Side chains at the interface between an antibody Fv and a putative bacterial endonuclease

The surface that the antibody covered on this putative bacterial endonuclease took in a loop near the N-terminus, one face of a helix, the start of a strand and the C-terminal tail. It mixed exposed hydrophobic side chains with amides and acids. None of the binders was made or assayed, so every structure and outcome here was computed.

Target sequence: MEKYYVYLLVSLMDNSWYIGYTSNLDERIIQHNSGRTITTSKKMPWEILYYEVSFTKQDAIAREKYLKSGMGRRYLKNRLKNQLDF

Starting Fv: VH: EVQLVESGGGLVQPGKSLKLSCEASGFTLSSYGMHWVRQAPGRGLESVAYIIRYAGYEKYADAVKGRFTVSRDNAKNLLFLQMNILKSEDTAMYYCARGIRYFDYWGQGTMVTVSS VL: DIQMTQSPSSLPASLGDRVTINCQASQDIGRGVNWYQQKPGKAPKLLIYYANNLADGVPSRFSGSGSGRDSSFTISSLESEDIGSYYCQQSDGLPFTFGPGTKLEIK

A model of the two together, with the target as the first chain:
């Protein structure tokens, strides 16, 4: 069963967040830290803070959309309060 | 038991090179970010270089950029610091430390003295 | 770079004293401050991370607090083994910089 990862990265430069999805989490994080992705290259390096696994691409896309929303951001802050500087 | 053991320090002349090693035990090196931190005699602590868990990103202090290279051999649980074009201001105790944002385990250090 | 300062730079104290060391950042670092002890001739040891979390194996007489630009580190009752230098370090923005240290000595 193919896995799709919806992930949250945090910038070590300014603590900003980036949310994406991928079928290969390790490879995608390396790409974000290689300077080849325009949206994330200015705030390298990035570290993973959280991820979820979906077994369909459609569920991963829908989850990514939710997590990028204001309500999704609130959900993540509450869920990760012990990992975040609180 | 987590341990970090640095080696490869010594007395060298300005302009020469030296390679430091850090042997990790009690944990899998590839699962952690790693840091080199130095302390000049009688001075405070200064971050020198680090490497994240993911291949493809290393970061250096401005004072050593272009001269030092951090790398690791995950199969051997070794972290390295290649120091080229050494200067007298590089004289310091060099520590290997586990972490990125804070450093939960440190080695005992290896002394590098750069003197003409 | 975020600059860190510490006060006092040197702190003579008596056994049993309550000891407080302060750290200030050049900008708001939230709770992104960590504290290390360095005994003479030894490597630094992590004591406190993220302002007030005690590292594993660290005695409960050590504590930390702070937010924004100001942080503090406290030893509730000084013991002879606590002699050494204490460093704060910010973890809010690269490069993660250290304070200049506070040397703690027994009177």
């Amino acid at each position: 069963m193919e896995k799709y990862y919806v992930y949250l990265l945090v910038s070590l430069m300014d603590n900003s967040w980036y949310i994406g999805y991928t079928s290969n989490l390790d490879e995608r994080i390396i790409q974000h830290n290689s300077g080849r992705t325009i949206t994330t290259s200015k705030k390298m390096p990035w570290e993973i803070l959280y991820y979820e696994v979906s077994f369909t691409k459609q569920d991963a896309i829908a989850r990514e959309k939710y997590l990028k929303s204001g309500m999704g951001r609130r959900y993540l802050k509450n869920r990760l309060k012990n990992q975040l500087d609180f | 038991e987590v341990q970090l053991v640095e080696s490869g320090g010594g007395l060298v002349q300005p302009g020469k090179s030296l390679k430091l090693s850090c042997e990790a035990s009690g944990f899998t090196l590839s699962s952690y970010g790693m840091h080199w931190v130095r302390q000049a005699p009688g001075r405070g602590l200064e971050s020198v270089a680090y490497i994240i868990r993911y291949a493809g990103y290393e970061k250096y202090a401005d004072a050593v950029k272009g001269r030092f290279t951090v790398s690791r051999d995950n199969a051997k649980n070794l972290l390295f610091l290649q120091m080229n074009i050494l200067k007298s201001e590089d004289t310091a105790m060099y520590y290997c430390a586990r972490g990125i944002r804070y450093f939960d385990y440190w080695g005992q250090g290896t002394m590098v003295t750069v003197s003409s | 770079d975020i600059q860190m300062t510490q006060s006092p730079s040197s702190l003579p104290a008596s056994l049993g004293d309550r000891v407080t060391i302060n750290c200030q950042a050049s900008q708001d670092i939230g709770r992104g401050v960590n504290w290390y002890q360095q005994k003479p001739g030894k490597a630094p040891k992590l004591l406190i991370y993220y302002a007030n979390n005690l590292a594993d194996g660290v005695p409960s007489r050590f504590s930390g607090s702070g937010s924004g630009r100001d942080s503090s580190f406290t030893i509730s009752s000084l013991e002879s083994e606590d002699i050494g230098s204490y460093y704060c370090q910010q973890s809010d923005g690269l490069p993660f910089t250290f304070g200049p240290g506070t040397k703690l000595e027994i009177k």

Residues were numbered sequentially along each chain. Antibody residues carry the prefix VH or VL, and those without a prefix belong to the target. Each design was compared with the parent sequence, meaning the best one up to that point.

Design 1 combined VL G32Y in CDR-L1 with VL F96V in CDR-L3, and the pair was a predicted loss for binding. VL G32 had only grazed D85, while VL F96 had packed against L12. The variant could not be placed reliably on the target. Tyrosine may have crowded the tail, or valine may have left L12 poorly covered, but the two effects could not be separated.

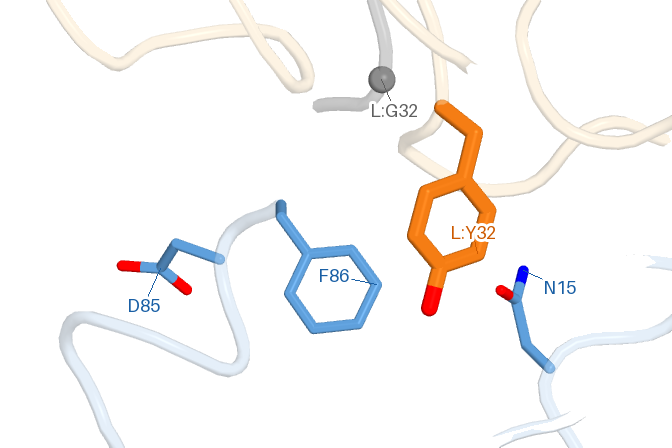
VL G32Y is shown near N15, D85 and F86, with the old side chain gray, the new one orange and target residues blue. Only one of the repeated predictions is pictured each time, with dashes for its possible hydrogen bonds; some don't hold up in repeat predictions, and the text doesn't count them.

Design 2 carried VH I52L in CDR-H2 and, judged against the parent sequence, left predicted binding about the same. Isoleucine had packed against N33 and P45, whereas leucine kept only P45. Elsewhere, VL R31 gained a hydrogen bond to the backbone of D85. The position apparently tolerated a change in branching when size and hydrophobicity were preserved.

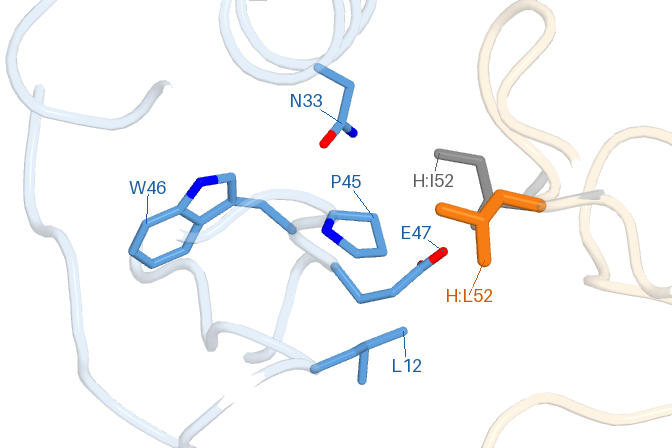
VH I52L is shown with L12, N33, P45, W46 and E47.

In design 3, with VH Y57D and VL D92S, the complex was expected to be less stable. The ring of VH Y57, in CDR-H2, had lain against N33, M44 and P45. VL D92, in CDR-L3, had hydrogen bonded to N15 through both backbone and side chain. No dependable structure emerged for the variant. A short acid would be a poor substitute for a ring against methionine and proline, although the serine could also have contributed.

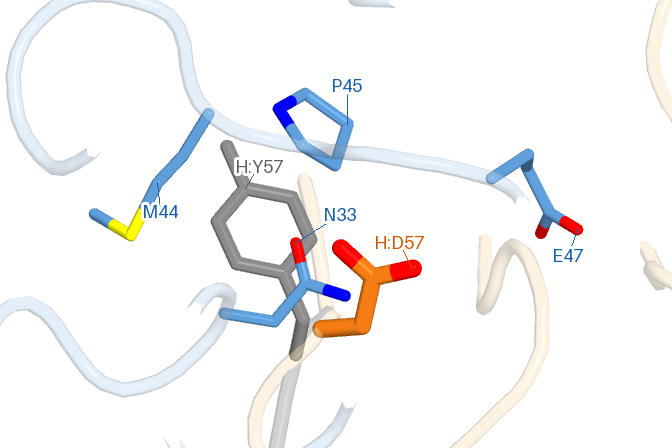
VH Y57D, overlaid on the parent's pose, is shown with N33, M44, P45 and E47.

Under VL G30M, in design 4, the modelled interaction was essentially unaffected. This CDR-L1 glycine had made no consistent contact, and methionine merely brushed N15 and F86. VL R31 gained a hydrogen bond to N15 as VL D92 lost one, so the contacts were more rearranged than extended.

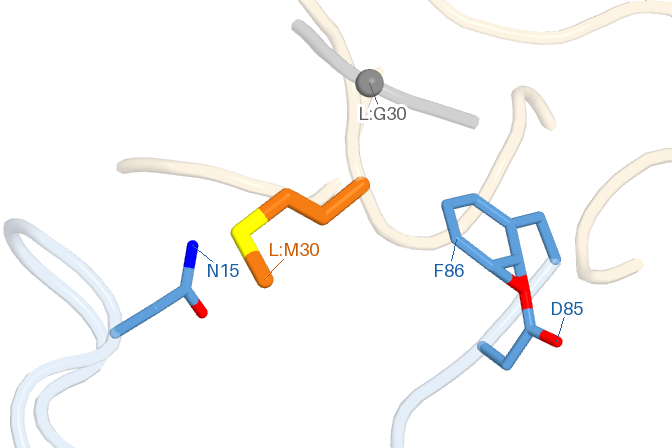
VL G30M is shown with N15, D85 and F86.

Design 5 paired VH I52N with VL R31N, and its predicted affinity trailed that of the parent sequence. VH I52 had rested on N33 and P45, and VL R31, in CDR-L1, on F86. The variant's binding mode was uncertain. Asparagine offers less nonpolar surface than isoleucine and lacks the reach and charge of arginine, so either mutation could have been responsible.

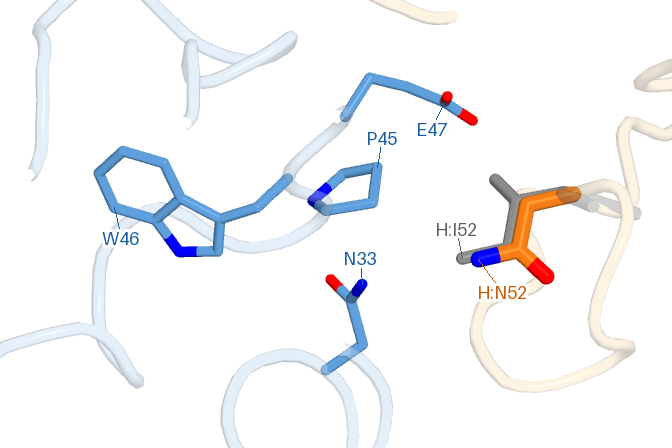
VH I52N, overlaid on the parent's pose, is shown with N33, P45, W46 and E47.

Design 6 carried VL R31V alone, which also counted as a loss for predicted binding. The arginine had packed against F86, and with valine no reliable arrangement of the complex was found. Hydrophobicity evidently was not enough here. The position seemed to need length, positive charge or both, as would suit a tail containing the acidic D85.

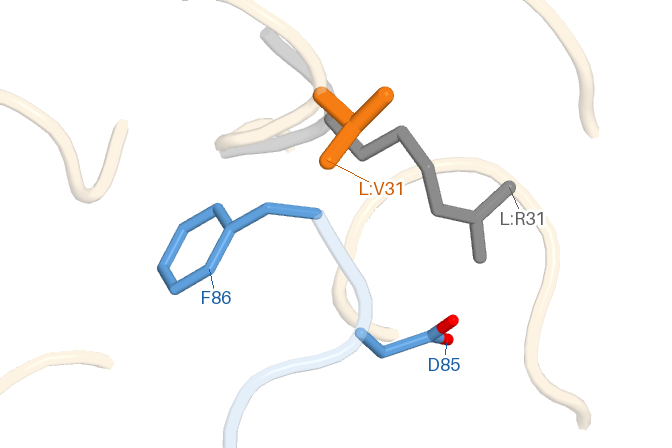
VL R31V is shown with D85 and F86.

Design 7 introduced VH R101G in CDR-H3 and, relative to the parent sequence, diminished predicted binding. The arginine had both packed against L12 and hydrogen bonded to N15. The glycine variant had no well-defined position on the target. Removing the side chain presumably cost both interactions and may also have made the CDR more flexible.

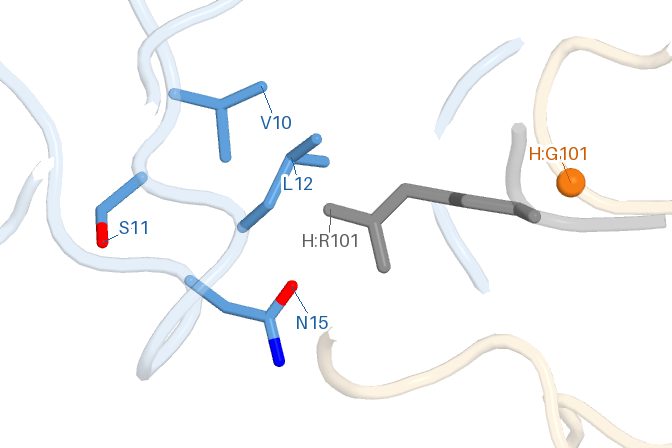
VH R101G, overlaid on the parent's pose, is shown with V10, S11, L12 and N15.

With VH A55W and VH I100E, the complex of design 8 was expected to be about as stable as before. In CDR-H2, alanine had packed against I30; tryptophan covered both I29 and I30 and hydrogen bonded to the backbone of D26. In CDR-H3, isoleucine had lightly touched L12 and E47; glutamate pressed against E47, bringing two negative charges together.

Nearby, VH Y50 gained packing on L12, VH R101 reached F86 and VH R53 hydrogen bonded to the backbone of I48, while VH I52 lost N33 and VH Y54 lost I29. Repulsion may have cancelled a benefit from the tryptophan, but neither mutation was examined alone.

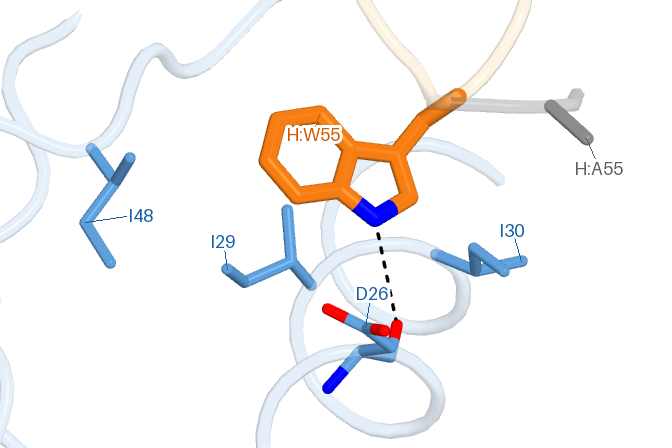
VH A55W is shown with D26, I29, I30 and I48.

Under VL L94W, in design 9, interaction with the target was predicted to be disfavoured. This CDR-L3 leucine had packed against both L12 and P45, and the tryptophan variant yielded no trustworthy complex. Since both side chains are hydrophobic, the likelier problem was fitting a large, rigid indole into the space leucine had filled.

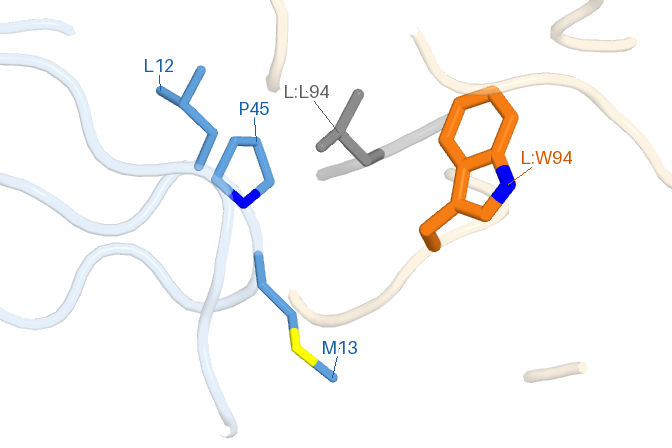
VL L94W is shown with L12, M13 and P45.

Design 10 carried VH R101K and VL G32T, and its computed affinity fell below that of the parent sequence. The arginine had engaged L12 and N15, and the glycine had just reached D85. The new contacts could not be established. Lysine keeps the charge but lacks the flat guanidinium group and its several hydrogen bond donors, while threonine adds a branched side chain where there had been none. Either could have mattered.

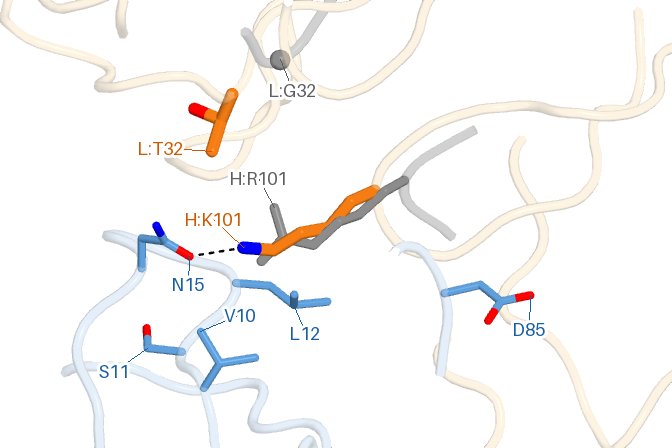
VH R101K and VL G32T are shown with V10, S11, L12, N15 and D85.

Design 11, with VH R101S and VL D92F, was a setback for predicted binding. Both original residues had hydrogen bonded to N15, and the arginine had also packed against L12. The variant's placement was again unresolved. Serine was probably too short to stand in for arginine, as design 7 would suggest, and the phenylalanine side chain cannot form a conventional hydrogen bond. Their separate costs remained unknown.

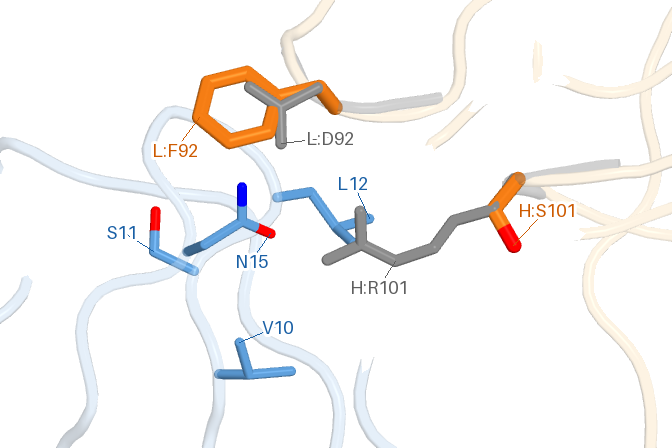
VL D92F and VH R101S, overlaid on the parent's pose, are shown with V10, S11, L12 and N15.

Design 12 introduced VL G30D and, compared with the parent sequence, brought no clear change in predicted binding. Neither glycine nor aspartate made lasting contact with the target, although VH R101 lost its packing on L12. Together with the methionine of design 4, this suggested a tolerant position at the rim of the interface.

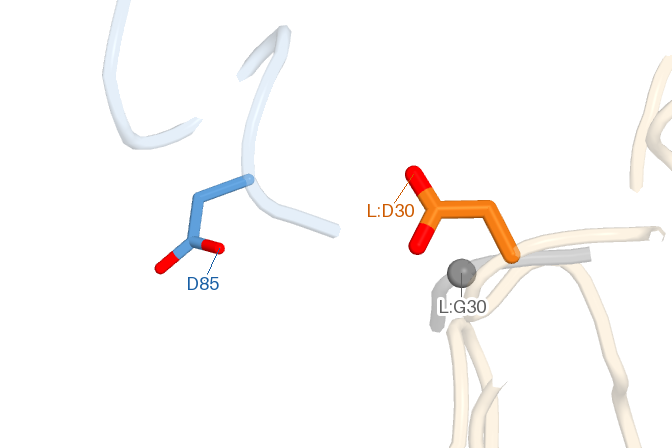
VL G30D is shown with D85.

With VL G93L, the complex of design 13 was expected to be more stable. This CDR-L3 glycine had only skimmed L12 and M13, whereas leucine packed against D14. VH Y54 also gained packing on I30. The leucine probably added contact surface along the target's loop where glycine had offered little. This design became the parent sequence.

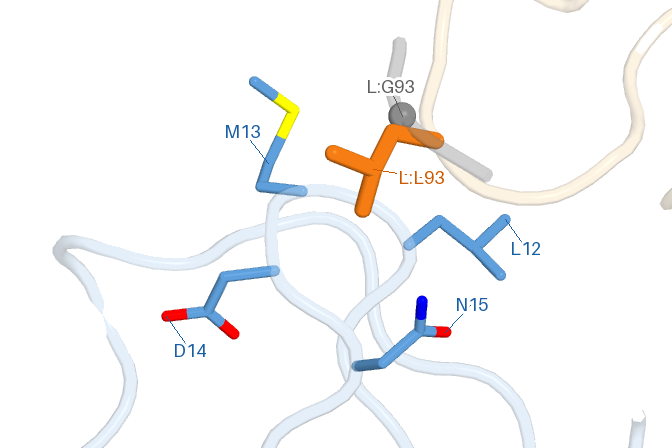
VL G93L is shown with L12, M13, D14 and N15.

Under VH I100T, in design 14, the modelled interaction was favoured. In the new parent, isoleucine had packed against E47. Threonine packed against both L12 and E47, although VH I52 lost its contact with P45. Threonine retains a methyl group and adds an uncharged hydroxyl, which plausibly suited a site between a leucine and a carboxylate. The mutation was carried forward with VL G93L.

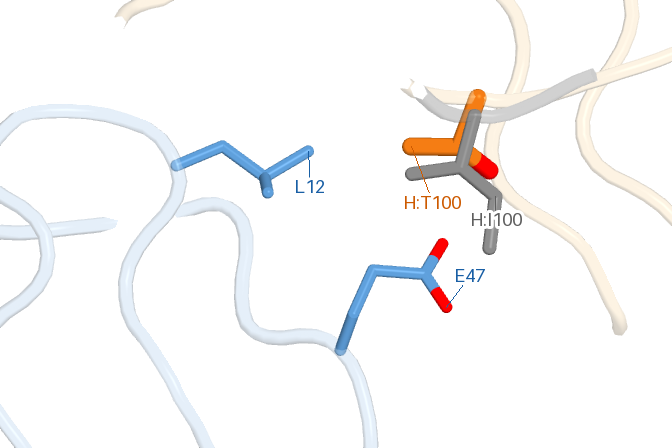
VH I100T is shown with L12 and E47.

Design 15 carried VH Y54A in CDR-H2, and its predicted affinity was lower than that of the parent sequence. Tyrosine had by then made only light contact with D26 and I30, and alanine kept just a glancing contact with I30. So small a difference did not readily explain the outcome, though the ring may have helped to cover the helix. The tyrosine was retained.

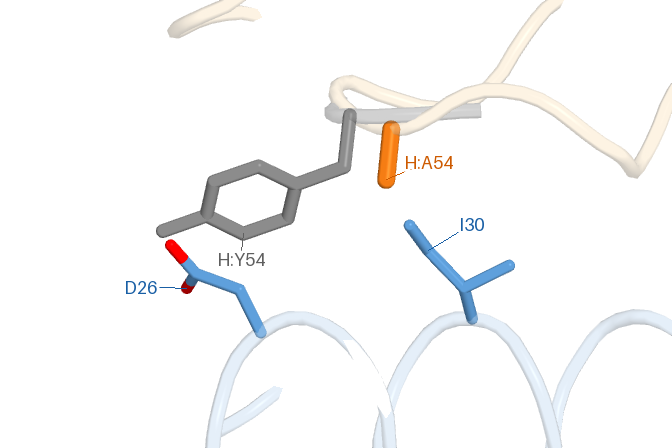
VH Y54A is shown with D26 and I30.

Design 16 combined VL R31K with VL D92R, and the pair was a predicted gain for binding. In the parent, VL R31 had packed against D85 and formed a salt bridge with it; lysine preserved both interactions. VL R92 kept the backbone hydrogen bond to N15 but lost the one made by the aspartate side chain. VH R101 gained packing on F86, and VL Y50, in CDR-L2, on D85. Replacing an acid with a base may have suited a surface bearing D14 and D85, but neither mutation could be credited alone. Both were kept.

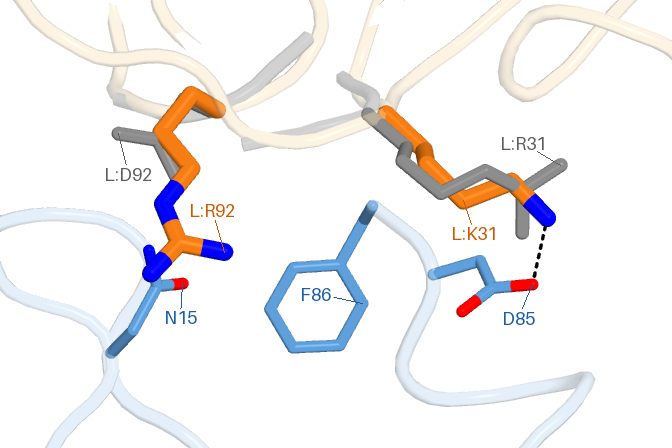
VL D92R and VL R31K are shown with N15, D85 and F86.

Design 16 was the best overall, differing from the start by VH I100T and VL R31K, D92R and G93L. Its predicted binding was far better than that of the starting Fv, although confidence in the modelled interface was only moderate.

Final Fv: VH: EVQLVESGGGLVQPGKSLKLSCEASGFTLSSYGMHWVRQAPGRGLESVAYIIRYAGYEKYADAVKGRFTVSRDNAKNLLFLQMNILKSEDTAMYYCARGTRYFDYWGQGTMVTVSS VL: DIQMTQSPSSLPASLGDRVTINCQASQDIGKGVNWYQQKPGKAPKLLIYYANNLADGVPSRFSGSGSGRDSSFTISSLESEDIGSYYCQQSRLLPFTFGPGTKLEIK

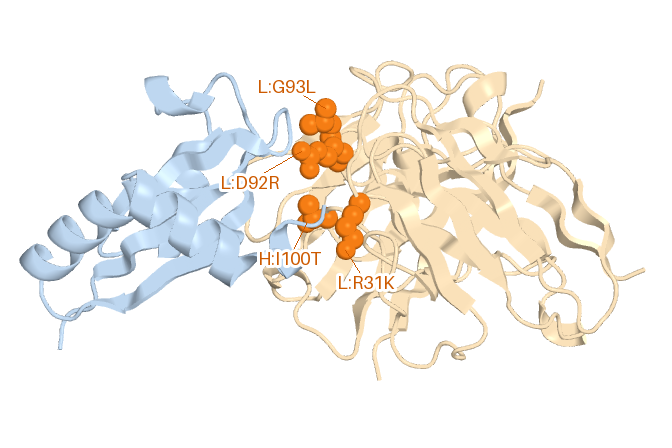
The whole final complex is shown with the target pale blue, the Fv pale orange and the side chains that differ from the start as orange spheres.

The predictions favoured a binder that enclosed L12 with closely fitting side chains, supplied here by VH Y50, VH T100, VL L94 and VL F96, with VL L94 also making a backbone hydrogen bond to it. Along the same loop, they favoured leucine at VL 93 against D14 and arginine at VH 101 to hydrogen bond with N15 and pack against F86. VL 92 could hold N15 through its backbone alone.

The target's acids were best met by basic or hydroxyl-bearing partners. E47 formed a salt bridge with VH R53 and hydrogen bonds with VH Y50 and VH T100, while D85 paired with a long, positive side chain at VL 31. Tyrosines covered the helix from VH 54, M44 and P45 from VH 57, and the tail from VL 50. VL 30 was permissive, and VH 52 accepted either isoleucine or leucine.

The clearest changes to avoid, on these predictions, were stripping the side chain from VH 101, shrinking VH 54 to alanine, and placing valine at VL 31 or tryptophan at VL 94. Larger residues at VL 32, valine at VL 96, asparagine at VH 52 and aspartate at VH 57 were also suspect, but each had appeared only alongside another mutation.